Side-chain replacements in a minibinder against a PVC group flavoprotein domain-containing protein

This site on a flavoprotein domain-containing protein from the PVC group posed a mixed chemical problem: a binder had to cover aromatic and aliphatic side chains while accommodating positively charged lysines and arginines and polar backbone groups. All structures and binding outcomes here came from computation rather than experiment.

Target sequence: MKPKVLVGVSGGVAAYKAADVVSQLVKAGCDVRVVMTESATKFVGPASFAALTQEKVLMSMFPESNSGGMDIIYPHLYPATEADAFLVIPATANTIAKIAHGLGDDLVSCSALSLKADCKRIFCPAMNFQMWENPVVQDNVKKLLHYGWHQVGPEKGRLACGTSGYGRLSSQTAITQIVLNSVF

Starting 70-residue binder: MTAKELLDDDEFEMDLEQLDESEAMAVMNAMQNLDPTPGDIEKARAFIKSFFEGKGESITDAEIDSILGL

Here is the predicted structure of the unmutated complex.
Amino acid sequence: MKPKVLVGVSGGVAAYKAADVVSQLVKAGCDVRVVMTESATKFVGPASFAALTQEKVLMSMFPESNSGGMDIIYPHLYPATEADAFLVIPATANTIAKIAHGLGDDLVSCSALSLKADCKRIFCPAMNFQMWENPVVQDNVKKLLHYGWHQVGPEKGRLACGTSGYGRLSSQTAITQIVLNSVF
Amino acid sequence: MTAKELLDDDEFEMDLEQLDESEAMAVMNAMQNLDPTPGDIEKARAFIKSFFEGKGESITDAEIDSILGL
């Protein structure tokens, strides 16, 4: 039986890189589903994920047609409750905070609240380096680690001006390998 | 140089991460051709120019237009 991997895409510059990870996971034999925050759809087109997974991409807690198909009445529950792994990419400061404190007001954070007990939980931070160095962000990261989340990254990156800091998303290949190792 | 090649540049990505969310959205819309507004394109031109100047390099308006597919 194929491992079921749920990919939660948060809004950030690195969101478009999630498509390459999804592609690699599908090619490696995973059954992949994608949920996106509304902000994420402004950084990367959801059609790319739909084409890669051959599945509907869930983007809203409240689908615009509540009188529409019954199969999307509970979009935050269905893929999350069956997932063998949940990958958050990118894990923004906002999404990390929501998960750390049990807020579920978007599809990514709500999915995090609905995972089965043995689901592998992986998050890939990406943000500006002042946010990454902020003690409140670091405390939230520690809470995720305490709750059994596996952190991938962030990496150190250099600005055009020559200064450096942590906040860059880890390589798509490294992220893919961590997910595959968790479910195979 | 293409927009995809520039987006894959680690320094360019890192400079993008420093922008506030609305500015980053505008630049990404223009570079990925996600239905950019004229304002999005203007912000992307300014950002690309600033990136190369930050490296001590020059870039022409024609080269920026080529990156943006204009």

Each candidate carried replacements in the reference, meaning the best binder so far, initially the starting design.

1. D15F/Q18I changed binder helix 2, where Asp15 hydrogen-bonded to the backbone of target Ala160, and Gln18 lay against target Asn128, Phe129 and Leu159. With these replacements, the complex was predicted to be less stable, and the reference stayed. Phe15 found no steady partner and Ile18 only grazed target Asn128, suggesting that these hydrophobic side chains fitted less well than the polar originals.

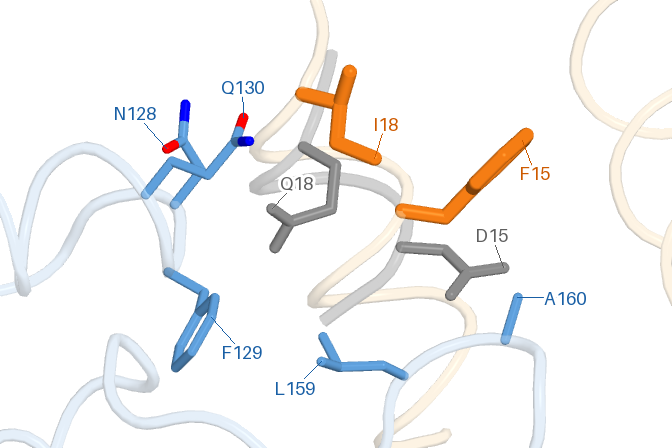
D15F/Q18I near target Asn128, Phe129, Leu159 and Ala160, with old side chains gray, new ones orange and target residues blue. Each close-up shows one of several predicted models, with close polar atoms joined by dashes; the discussion ignores those that don't recur across predictions.

2. E17M/M25A replaced binder Glu17, which touched target Met127, and Met25 in helix 3, which rested on target Lys42 and Phe43. Adding the pair was expected to tighten binding, and this candidate became the reference. Met17 reached target Val13, Met127 and Asn128, forming a backbone hydrogen bond to the last, while Ala25 still met target Phe43. Methionine probably suited this largely nonpolar patch better than a carboxylate, although either replacement could have contributed.

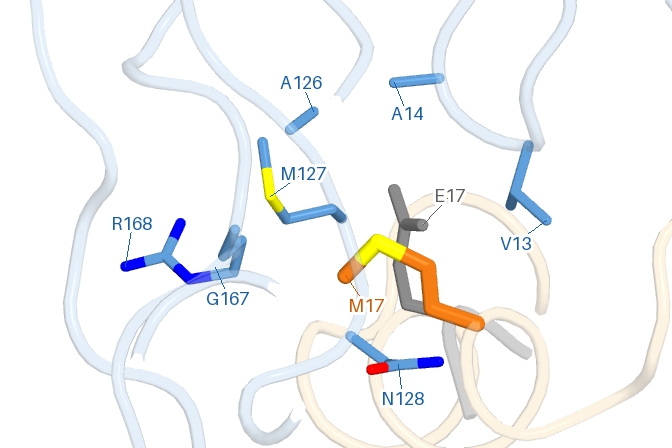
E17M near target Val13, Met127 and Asn128.

3. E21D/N29R/M31L altered binder helix 3. Glu21 had hydrogen-bonded to target Ser39 and touched Phe43, Asn29 had brushed target Lys42, and Met31 had no lasting contact. Predicted binding went up, and all three were carried forward. Asp21 retained only target Phe43, Leu31 remained off the interface, and Arg29 hydrogen-bonded to the backbone of target Lys42. Arginine's longer reach may have outweighed the lost serine bond.

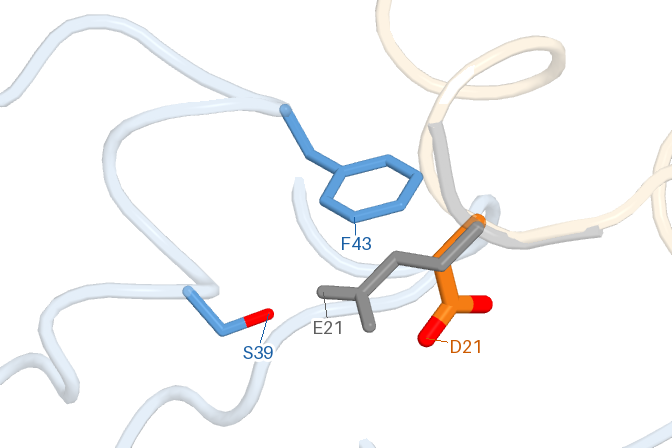
E21D beside target Ser39 and Phe43.

4. L7E/A25E/F51D put acids where binder Leu7 touched and backbone-bonded to target Tyr16, Ala25 met target Lys42 and Phe43, and Phe51 covered target Ala160. The variant was predicted to bind far less tightly than the reference and was discarded. It could not be placed reliably on the target, so its contacts were unknown; burying charges at formerly nonpolar contacts was a plausible cost.

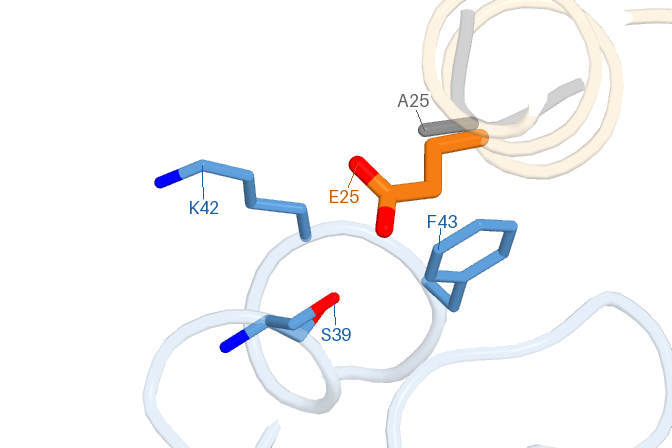
A25E near target Ser39, Lys42 and Phe43, with the variant superimposed on the reference pose.

5. D20P/F47A/G54A replaced binder Asp20 and Phe47, neither in steady contact, and Gly54 in helix 4, which skimmed target Ala160 and Cys161. Together they improved the computed affinity, giving a new reference. Ala54 settled against both target residues, while Pro20 and Ala47 stayed off the interface. Binder Asp8 gained a hydrogen bond to target Tyr16, and Asp10 a salt bridge to target Lys17. The added methyl may have improved packing and helix stability, and proline may have stiffened its loop.

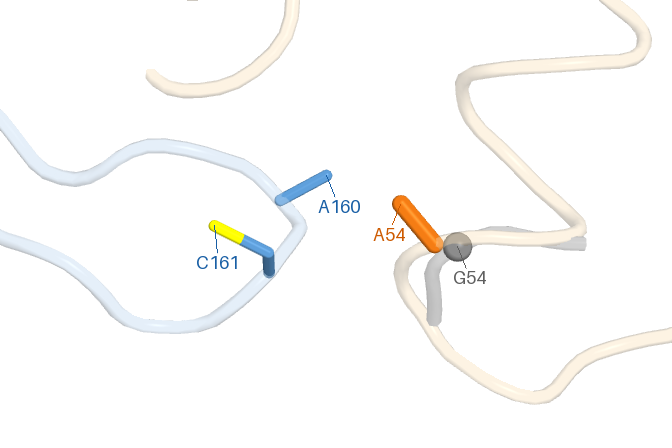
G54A beside target Ala160 and Cys161.

6. M14Q/L16M/R29E changed binder Met14, which lay across target Phe129, Gly157, Arg158 and Arg168; Leu16, on target Val13; and Arg29, bonded to the backbone of target Lys42. With them, the modelled complex was less stable, and the reference stayed. Gln14 and Met16 kept the same partners, but Glu29 hardly reached the lysine. Glutamate cannot donate arginine's hydrogen bond, which may have mattered alongside the greater polarity at position 14.

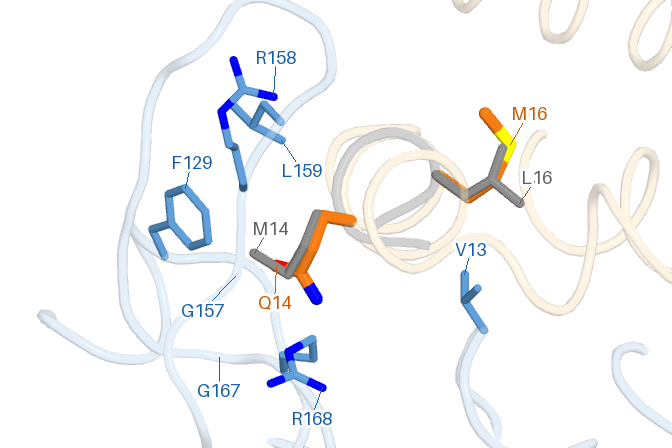
M14Q/L16M near target Val13, Phe129, Arg158 and Arg168.

7. M17F/L34Y placed rings at binder Met17, which contacted target Val13, Met127 and Asn128, and at loop residue Leu34, which touched target Val44. Adding them was expected to make little difference to binding, and neither was kept. Phe17 additionally reached target Ala126, while Tyr34 spread over target Thr41, Phe43, Val44 and Gly45 and bonded to the threonine's backbone. Losses elsewhere, including binder Asp10's salt bridge to target Lys17, may have offset these gains.

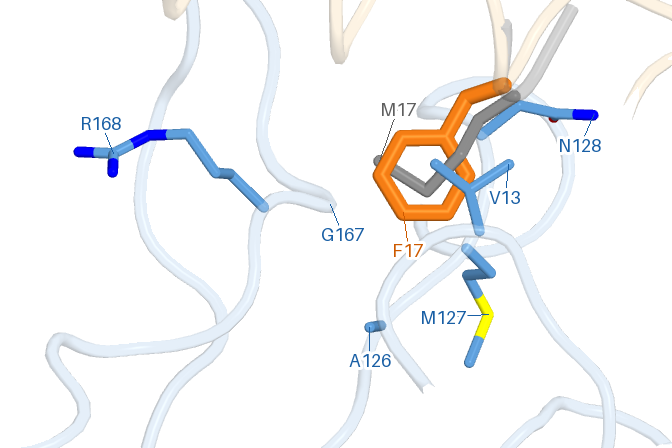
M17F near target Val13, Ala126, Met127 and Asn128.

8. L7Q/D8G/A25M replaced binder Leu7 and Asp8, both engaging target Tyr16 from helix 1, and Ala25, against target Lys42 and Phe43. Predicted binding fell sharply, and the reference was retained. Gln7 and Gly8 made no steady contact, Met25 touched only target Phe43, and binder Arg29 and Gln32 lost their bonds to the target backbone. Helix 1 had probably lost its hold, while the bulkier methionine may have shifted helix 3.

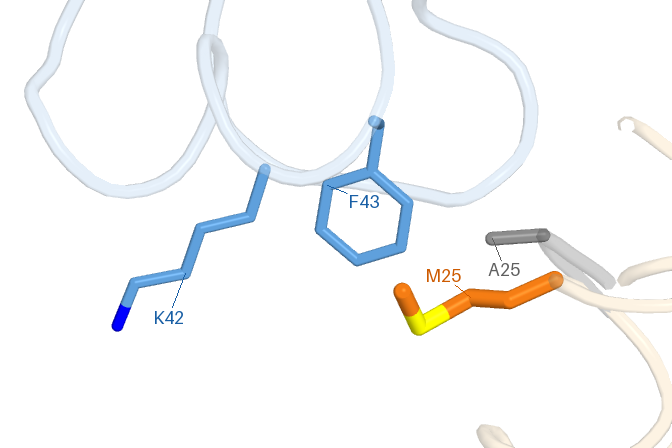
A25M near target Lys42 and Phe43, with the old binder superimposed on the new pose.

9. D21M/S50A/D61P changed binder Asp21, against target Phe43, along with Ser50 and Asp61, which lacked steady contacts. The variant was predicted to bind about as tightly as the reference and was not adopted. Met21 still rested on target Phe43, and Ala50 and Pro61 remained unengaged, suggesting that this contact with the ring did not require an acid.

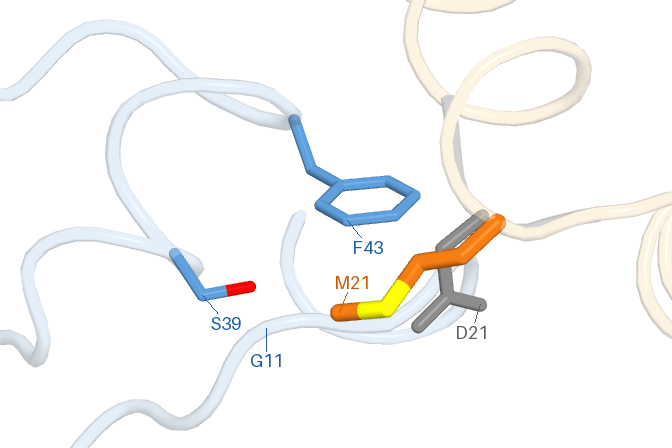
D21M near target Gly11, Ser39 and Phe43.

10. L7V/L16K/L34V replaced binder leucines that contacted target Tyr16, Val13 and Val44, respectively. Introduced together, they severely compromised the computed affinity and were dropped. No dependable bound arrangement emerged. Shorter valines may have fallen short of their partners, and lysine would have brought a charge against a nonpolar side chain.

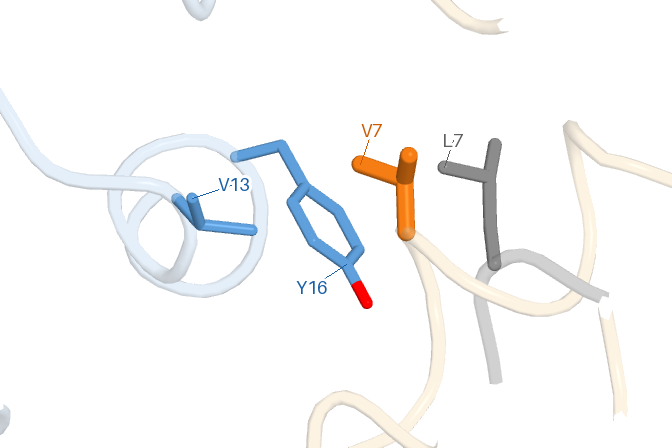
L7V near target Val13 and Tyr16.

11. M14A/A25E/A54K altered binder Met14, on the patch around target Phe129 and Arg158; Ala25, on target Lys42 and Phe43; and Ala54, on target Ala160 and Cys161. The resulting complex was predicted to be less stable, leaving the reference unchanged. Binder Ala14 only grazed target Arg158 and Leu159, Lys54 scarcely met target Ala160, and Glu25 kept its predecessor's partners. Reduced packing at positions 14 and 54 was a likely cause.

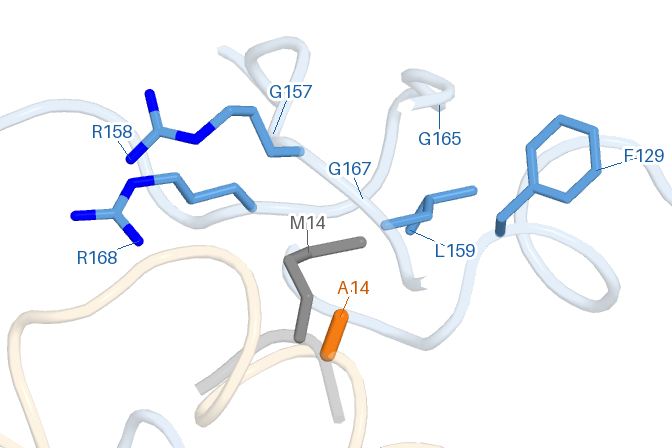
M14A near target Phe129, Arg158, Leu159 and Arg168.

12. E11D/M17Y changed binder Glu11, salt-bridged to target Arg158, and Met17, against target Val13, Met127 and Asn128. Adding the pair left expected binding about the same, and the reference stayed. Tyr17 kept methionine's contacts and added target Ala126. Asp11 lost the salt bridge, but binder Asp15 took it up while releasing target Ala160, so the rearrangements may have roughly cancelled.

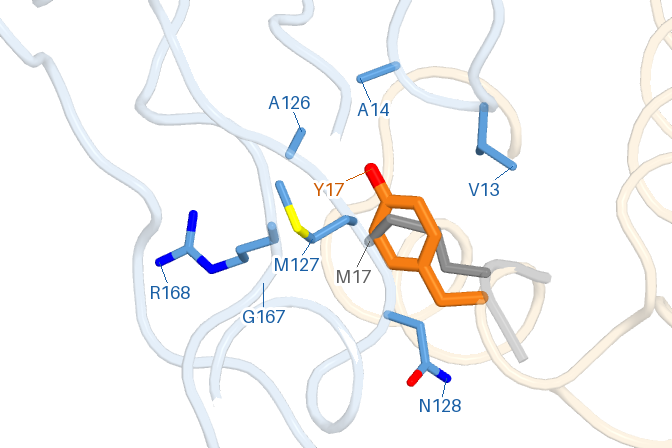
M17Y near target Val13, Ala126, Met127 and Asn128.

13. E13D/A25G shortened binder Glu13, salt-bridged to target Lys17, and Ala25, against target Lys42 and Phe43. Predicted binding went down, and the pair was not kept. Asp13 preserved the salt bridge, whereas Gly25 made only glancing contact. Removing the methyl probably cost packing and helix stability, though binder Leu7 and Asp8 also lost their hydrogen bonds to target Tyr16.

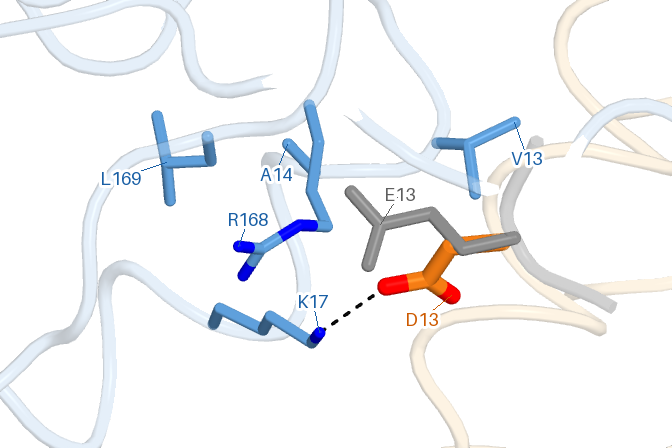
E13D near target Lys17, Arg168 and Leu169.

14. M14E/L16G/M28V replaced binder Met14, on the patch around target Phe129; Leu16, on target Val13; and Met28, on target Tyr16. The variant was predicted to bind far less tightly than the reference and was set aside. Its position on the target was too uncertain to assign contacts. Loss of hydrophobic surface, together with a flexible glycine in helix 2, offered a possible explanation.

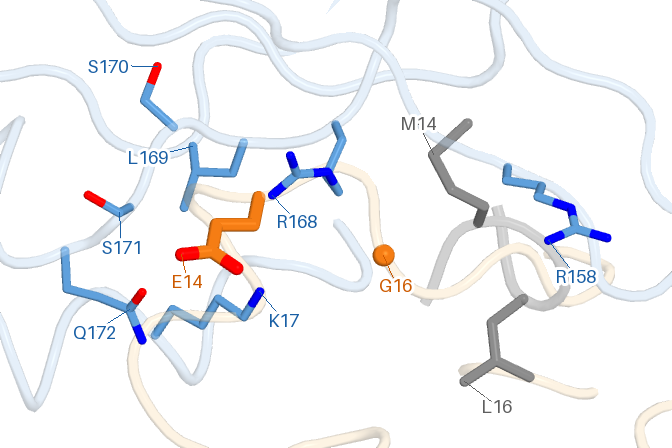
M14E/L16G near target Lys17, Arg158 and Arg168, with the variant superimposed on the reference pose.

15. D21N/M28H/R29Y changed binder helix 3, where Asp21 touched target Phe43, Met28 touched target Tyr16, and Arg29 bonded to the backbone of target Lys42. Together they lowered the modelled affinity, and the reference stayed. Asn21 and His28 kept those partners, and His28 added packing and a hydrogen bond to the backbone of target Phe43. Tyr29 leaned on the lysine without bonding. That loss, with hydrogen bonds lost at binder positions 7, 8 and 15, may have outweighed the gains.

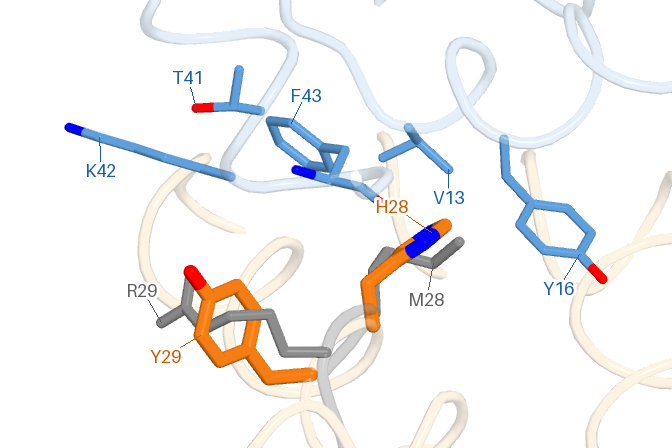
M28H/R29Y near target Tyr16, Lys42 and Phe43.

16. D15Y/A25F/M28Y put aromatics at binder Asp15, bonded to the backbone of target Ala160; Ala25, on target Lys42 and Phe43; and Met28, on target Tyr16. With these, the complex was predicted to be much less stable, and none was kept. Tyr15 merely brushed target Ala160, but Phe25 retained its partners and Tyr28 added target Val13 and Phe43. The contacts alone did not explain so large a drop; the rings may have strained the fit.

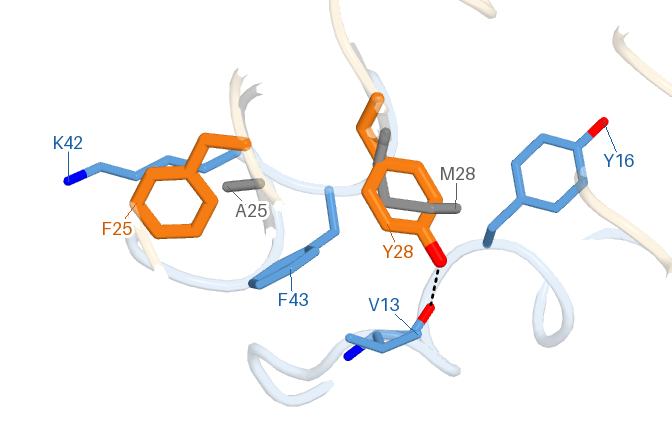
A25F/M28Y near target Val13, Tyr16, Lys42 and Phe43.

The best design overall was candidate 5, carrying E17M/D20P/E21D/M25A/N29R/M31L/F47A/G54A. It was predicted to bind far better than the starting design, with a confidently modelled interface.

Final sequence: MTAKELLDDDEFEMDLMQLPDSEAAAVMRALQNLDPTPGDIEKARAAIKSFFEAKGESITDAEIDSILGL

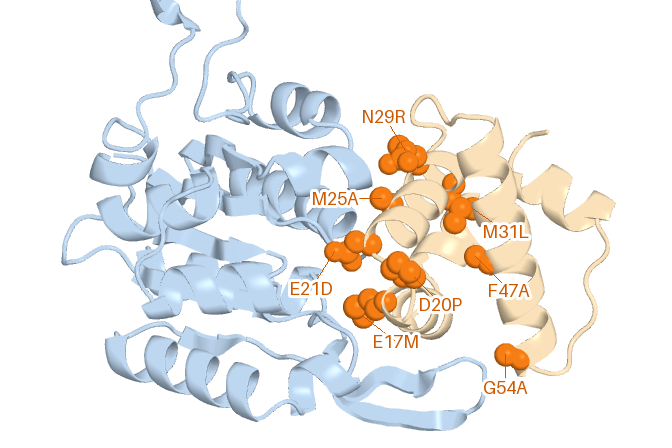
The whole final complex, with the target pale blue, the binder pale orange and side chains differing from the start as orange spheres.

Because no replacement was tested alone, the preferences at individual positions remained inferences. The predictions favored hydrophobic binder side chains at the main contacts: Leu7 and Met28 on target Tyr16, Met14 beside target Phe129, Leu16 on target Val13, and Met17 against target Val13, Met127 and Asn128. Phenylalanine and tyrosine appeared tolerable at position 17, without a net gain. Alanine was favored at position 25, against target Lys42 and Phe43, and at position 54, which joined binder Phe51 on target Ala160.

Around these contacts, the predictions favored acids at binder positions 10, 11 and 13, facing target Lys17, Arg158 and Arg168, and hydrogen bonds to the target backbone from binder Asp15, Arg29 and Gln32. They disfavored candidates that shortened or added polarity to positions 7, 14 and 16, put rings at 15, removed the arginine at 29, or made position 25 larger or smaller than alanine.